Biochemist: The target is acyl carrier protein, with this sequence: MSETDVVVSPAEIPDLVCTLVRLVAPQKVDKVTPDLRLIGDLGFHSLALAELGFTIEDLFKLEAMTPEVAMSLERVEDIVRLIGGHVEDGSISLPDTFEVNSICARYGASWPAQG

The starting minibinder is: NEEEFEREIEEAAEKIMKEVKEEINRKGKKNIDLERIARRIKFALKIARLDNALKEGDKGYITFLFGSPSDEDHIKLKLEKKDGKINLLEIEVN

Structural biologist: Every structure and binding effect here comes from computation, with none of it measured.

Biochemist: What happens when the binder takes p.Arg40Leu and p.Ile62Val?

Structural biologist: Arg40, on the second helix, lies against the target's Phe54 and forms salt bridges with its Glu57 and Asp58. Ile62, on the first strand, contacts target Leu47, Ala50, Glu51 and Phe54. The variant is expected to be a much weaker binder, and it has no reliable docked position. Lost charge pairing, a smaller side chain at 62, or both could be responsible.

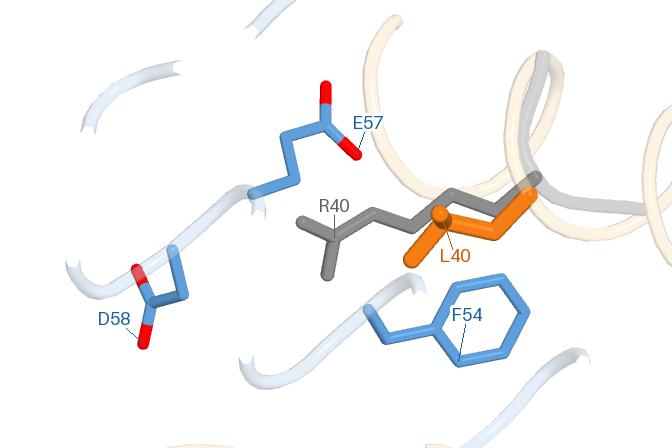
The p.Arg40Leu site, with the old side chain in gray, the new one in orange, and target Phe54, Glu57 and Asp58 in blue. Throughout, dashed lines are the polar contacts of just the one model drawn; the text follows the consensus of the predictions, so the two can differ.

Biochemist: And p.Arg40Asp with p.Ile62Trp?

Structural biologist: These replace the same two side chains around target Phe54. The modelled interaction gets far weaker, again without a trustworthy pose. Aspartate may repel the target's acidic pair and tryptophan may be too bulky, but the effects can't be separated. The starting design remains the parent sequence.

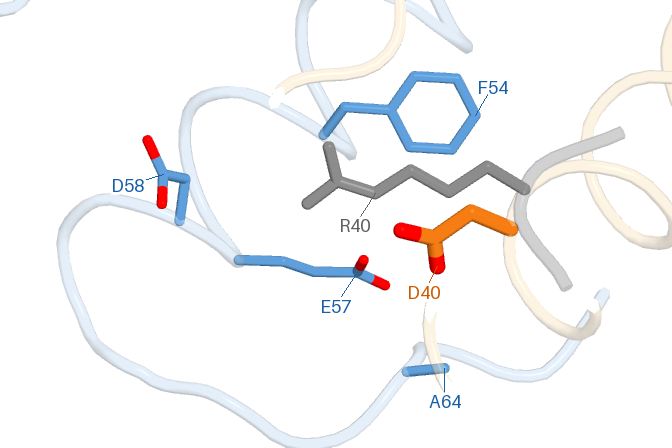
The p.Arg40Asp edit with target Phe54, Glu57, Asp58 and Ala64.

Biochemist: What about p.Lys46Arg?

Structural biologist: Lys46, on the second helix, rests against target Pro67. The edit is computed to be unfavorable and is dropped. Arginine finds no lasting partner, and binder Pro69 loses target Ile103. Keeping the charge apparently doesn't preserve the fit.

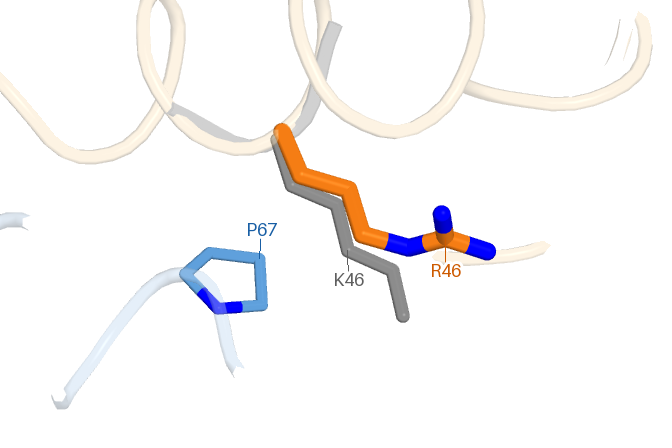
The p.Lys46Arg edit with target Pro67.

Biochemist: How does p.Tyr61Phe fare?

Structural biologist: Tyr61, on the first strand, only grazes target Leu47. The modelled interaction is essentially unchanged, so the parent sequence stays. Phenylalanine brushes target His45 and Leu47, while binder Pro69 loses target Ile103. The hydroxyl seems to contribute little.

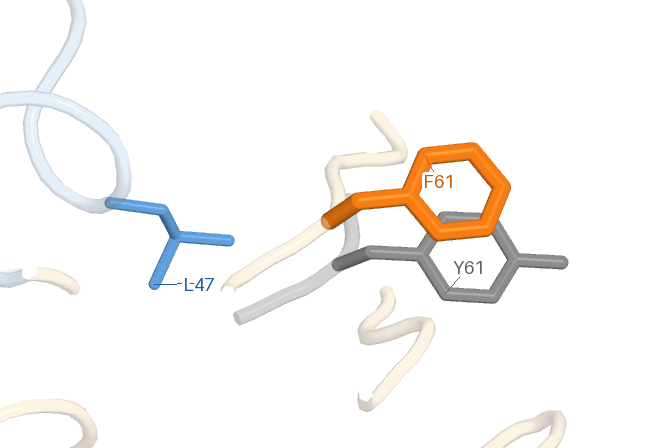
The p.Tyr61Phe edit with target Leu47.

Biochemist: Suppose p.Tyr61Met comes with p.Leu65Asn?

Structural biologist: Besides that marginal tyrosine, this replaces Leu65, which leans on target Arg106 from the same strand. The variant is expected to be a stronger binder and becomes the parent sequence. Met61 still just skims target Leu47, but Asn65 hydrogen-bonds to Arg106, which binder His74 now also touches. An amide plausibly suits arginine's polar tip, though neither edit is isolated.

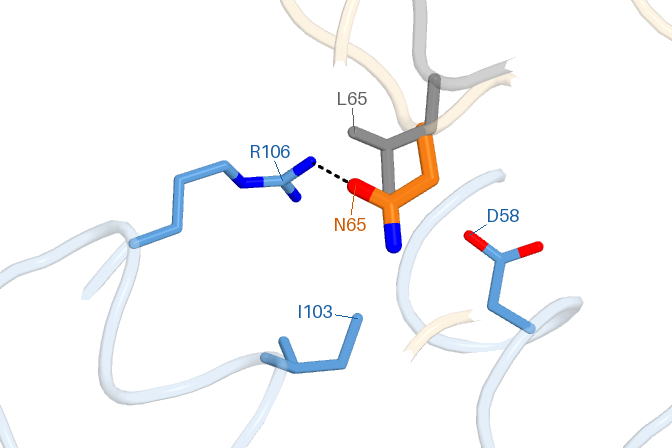
The p.Leu65Asn edit with target Asp58, Ile103 and Arg106.

Biochemist: What do p.Phe43Ala and p.Ala48Thr do?

Structural biologist: Both are on the second helix. Phe43 covers target Ala50, Phe54, Thr66 and Pro67, while Ala48 hardly reaches target Ser46 and Leu47. The modelled interaction gets weaker, and neither edit is kept. Ala43 retains only a faint contact with Phe54, and Thr48 stays peripheral. Binder Ile47 picks up Pro67, but probably can't make up for the missing ring.

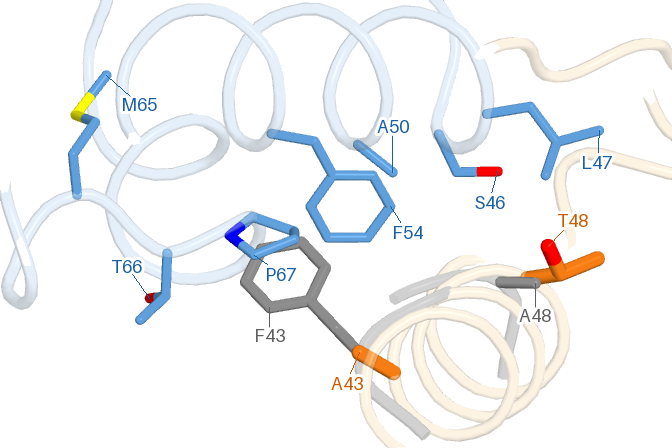
The p.Phe43Ala and p.Ala48Thr edits with target residues including Leu47, Ala50, Phe54 and Pro67.

Biochemist: And p.Arg40Lys with p.Phe43Leu?

Structural biologist: Phe43 covers that same patch. Arg40 has its two salt bridges, and both touches target Phe54 and hydrogen-bonds to its backbone. The pair is computed to be about neutral and isn't carried forward. Lys40 keeps target Phe54 and Asp58, binder Arg39 takes over target Glu57, and Leu43 contacts target Phe54, Met65, Thr66 and Pro67. Positive charge and hydrophobic bulk may matter more here than the exact residues.

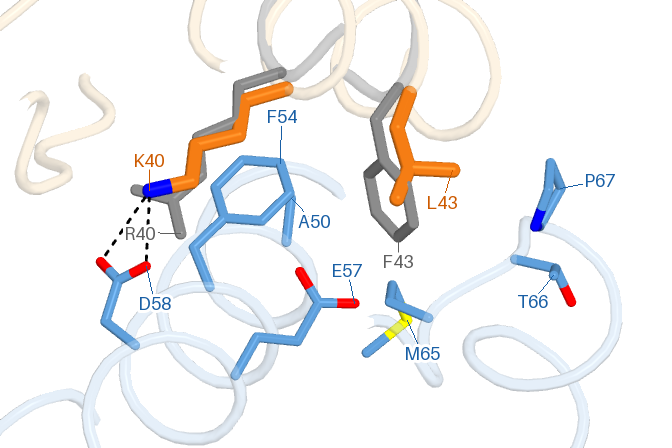
The p.Arg40Lys and p.Phe43Leu edits with target residues including Phe54, Glu57, Asp58 and Pro67.

Biochemist: What comes of p.Ile47Met?

Structural biologist: Ile47, on the second helix, touches target Ser46 and Met71. The modelled interaction gets stronger, making this the parent sequence. Methionine keeps both contacts and adds target Leu49, Pro67 and Ala70. Its longer, flexible chain probably follows this largely nonpolar surface better than branched isoleucine.

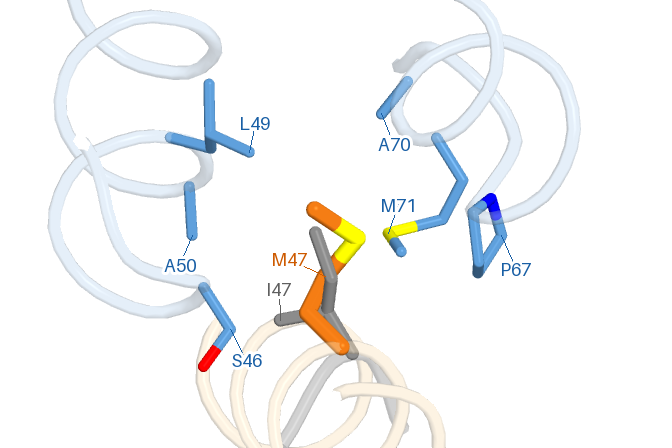
The p.Ile47Met edit with target Ser46, Leu49, Ala50, Pro67, Ala70 and Met71.

Biochemist: How about p.Ala44Gln and p.Asp51Glu?

Structural biologist: Helical Ala44 lightly touches target Leu47 and Ala50. Asp51, in a loop, hydrogen-bonds to both the side chain and backbone of target Ser46. This variant is expected to be a weaker binder and is set aside. Gln44 bonds to the Leu47 backbone and contacts target Ala50 and Phe54, but Glu51 trades Ser46 for target Met71. Binder Ile62 and Thr63 also lose target Glu51. Those losses may outweigh the gains.

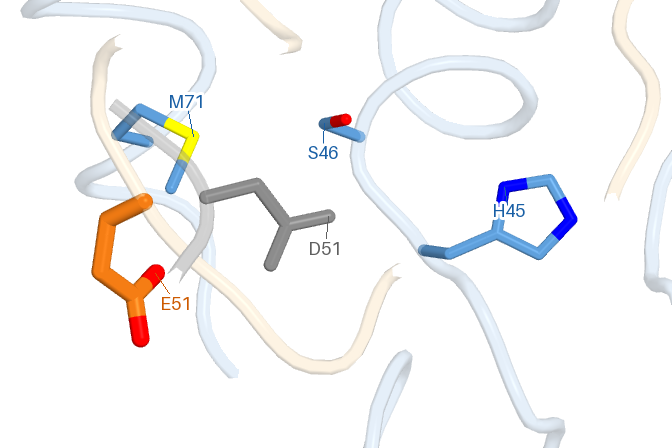
The p.Asp51Glu edit with target His45, Ser46 and Met71.

Biochemist: What is the result of p.Arg36Asn with p.Ile62Phe?

Structural biologist: Arg36, on the second helix, pairs with target Asp58, and Ile62 contacts target Ala50, Glu51 and Phe54. Together the edits are computed to be favorable, and both enter the parent sequence. Asn36 has no consistent partner, while Phe62 keeps all three contacts. Binder Arg39 gains target Glu57, and binder Leu54 and Asp58 reach target His45, although binder Lys46, Thr63 and Phe64 lose contacts. The ring may seat the binder better, but the credit can't be assigned.

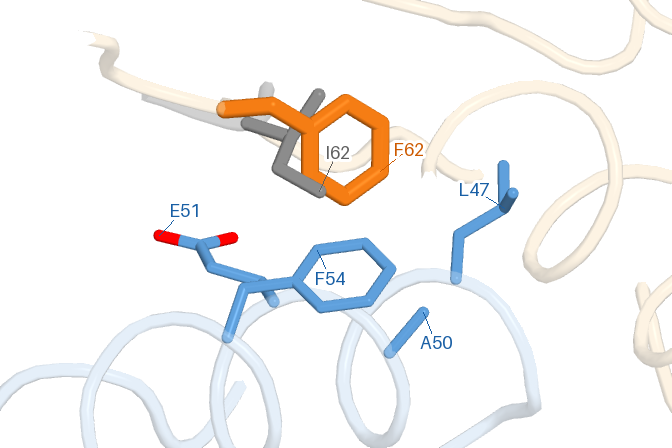
The p.Ile62Phe edit, with the old binder overlaid on the new pose, beside target Leu47, Ala50, Glu51 and Phe54.

Biochemist: And p.Leu79Phe?

Structural biologist: Leu79, on the second strand, makes only glancing contact with target Leu47. The modelled interaction gets weaker, so leucine stays. Phe79 does settle against Leu47, as does binder Ile86, but binder Met61, Pro69 and Ser70 lose target Tyr107, Ile103 and Phe98, respectively. The added bulk may tilt the binder away from that helix.

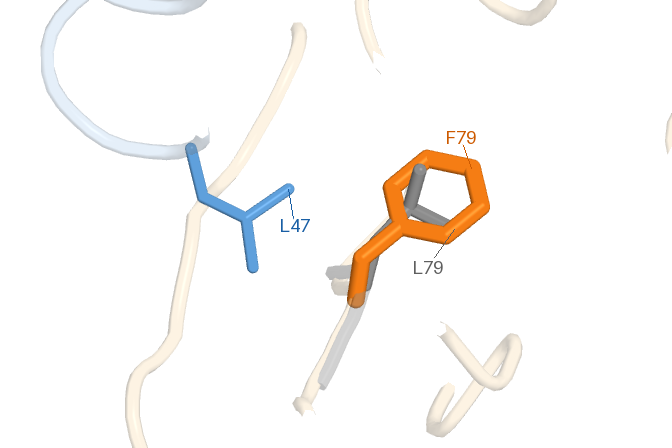
The p.Leu79Phe edit with target Leu47.

Biochemist: What does p.Asp51Glu do alongside p.Phe64Val?

Structural biologist: Asp51 holds target Ser46, while Phe64, on the first strand, now has no regular target partner. A much weaker binder is expected, and the parent sequence stands. Glu51 keeps both hydrogen bonds and adds target Met71, and Val64 makes no stable contact. However, binder Phe62 loses target Ala50 and Glu51, and binder Ser70 loses target Phe98. Phe64 might support the binder's own fold.

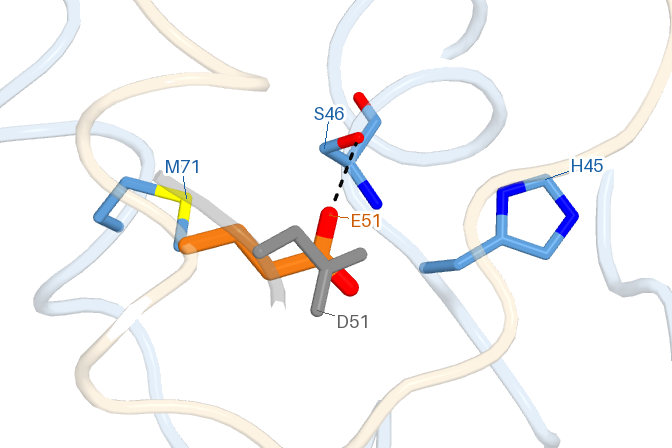
The p.Asp51Glu edit with target His45, Ser46 and Met71.

Biochemist: What about p.Asp58Glu in the binder?

Structural biologist: This aspartate, on the first strand, sits against target His45. The edit is computed to be strongly unfavorable and isn't kept. Glutamate doesn't hold that contact, binder Leu54 also loses His45, and binder Pro69 loses target Ile103. The charge is the same, so side-chain length or local geometry is the likely cause.

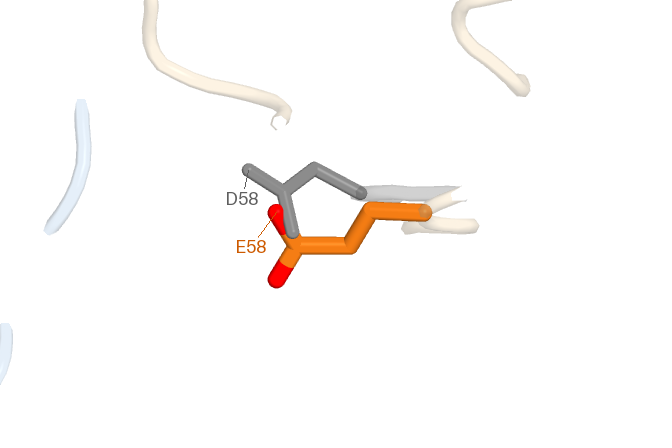
The p.Asp58Glu edit, with the old binder overlaid on the new pose and no target residue near enough to draw.

Biochemist: And p.Phe64Val with p.Ser70Leu?

Structural biologist: Phe64 has no firm target contact, and Ser70, in a loop, touches target Phe98. The modelled interaction gets much weaker, so both edits are discarded. Leu70 still meets Phe98, Val64 has no partner, and binder Met61 loses target Tyr107. These contacts hardly explain so large a drop. Both variants with Val64 fare badly, which suggests a structural role for the ring without isolating it.

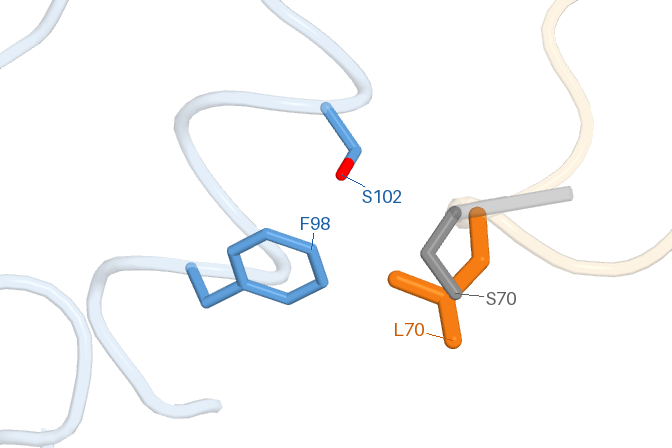
The p.Ser70Leu edit with target Phe98 and Ser102.

Biochemist: How do p.Ala48Phe and p.Asp58Glu combine?

Structural biologist: Ala48 lies at the fringe of target Ser46 and Leu47, and binder Asp58 meets target His45. The combination is computed to be very unfavorable and is dropped. Phe48 gains a hold on Leu47, but Glu58 and binder Leu54 lose His45. Binder Met61 also loses target Tyr107 and its backbone hydrogen bond to target Glu51. Glu58 alone is already costly, so the ring's share is unclear.

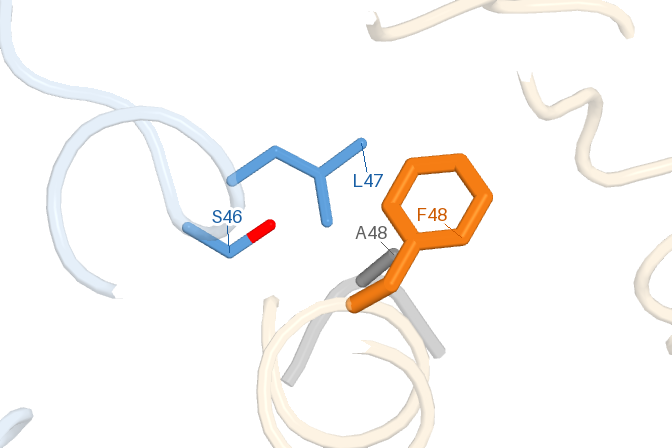
The p.Ala48Phe edit with target Ser46 and Leu47.

Biochemist: What if p.Ala48Phe is paired with p.Asp51Glu?

Structural biologist: That replaces the same fringe alanine and the aspartate bonded to target Ser46. The variant is expected to be a far weaker binder, leaving the parent sequence as it is. Phe48 contacts target Leu47, and Glu51 keeps the Ser46 bonds while reaching target His45. Yet binder Asp58 loses His45, and Met61 again loses both partners. Crowding near Leu47 may displace the binder's first strand, though either edit could contribute.

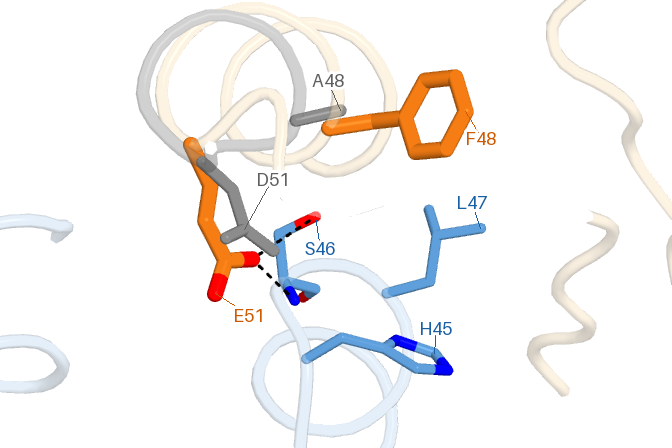
The p.Ala48Phe and p.Asp51Glu edits with target His45, Ser46 and Leu47.

Biochemist: And the binder's p.Asp58His?

Structural biologist: Again, the aspartate rests against target His45. The modelled interaction gets weaker, though less so than with glutamate, and the edit isn't adopted. His58 keeps His45, while binder Lys46 and Leu50 gain target Pro67. The contacts don't account for the decline, but a short acidic side chain may simply fit best.

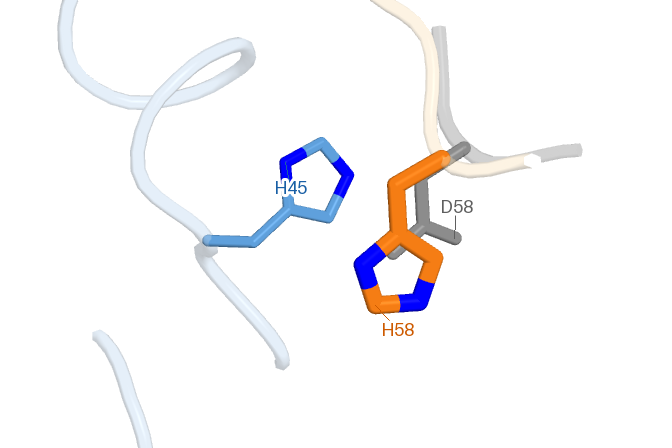
The p.Asp58His edit with target His45.

Biochemist: Which design is best overall?

Structural biologist: The one carrying p.Arg36Asn, p.Ile47Met, p.Tyr61Met, p.Ile62Phe and p.Leu65Asn. It is expected to be a much stronger binder than the starting design, and its interface is predicted with confidence.

Its sequence is: NEEEFEREIEEAAEKIMKEVKEEINRKGKKNIDLENIARRIKFALKMARLDNALKEGDKGMFTFNFGSPSDEDHIKLKLEKKDGKINLLEIEVN

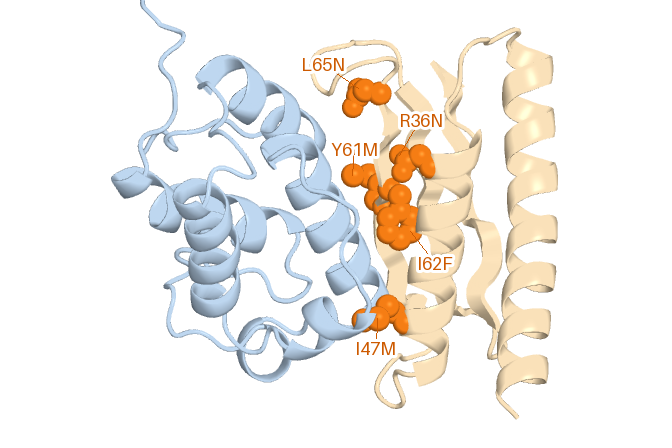
The final complex, with the target in pale blue, the binder in pale orange and the changed side chains as orange spheres.

Biochemist: So what does this target want from a binder?

Structural biologist: The predictions favor sizeable hydrophobic side chains at binder positions 43 and 62, around target Ala50 and Phe54, and a flexible methionine at 47 near target Pro67. They favor positive charge at 39 and 40, facing target Glu57 and Asp58, and short aspartates at binder 51 and 58, against target Ser46 and His45. Asn65 offers a hydrogen bond to target Arg106, while binder Met61, Pro69 and Ser70 meet target Tyr107, Ile103 and Phe98.

They disfavor arginine at binder position 46, phenylalanine at 79, and glutamate or histidine at 58. Less certainly, since these edits come only in pairs, they argue against removing the positive charge at 40, putting alanine at 43, lengthening 51, enlarging 44 or 48, or shrinking 64. In these models, a new local contact is often a poor trade when it loosens the rest of the interface.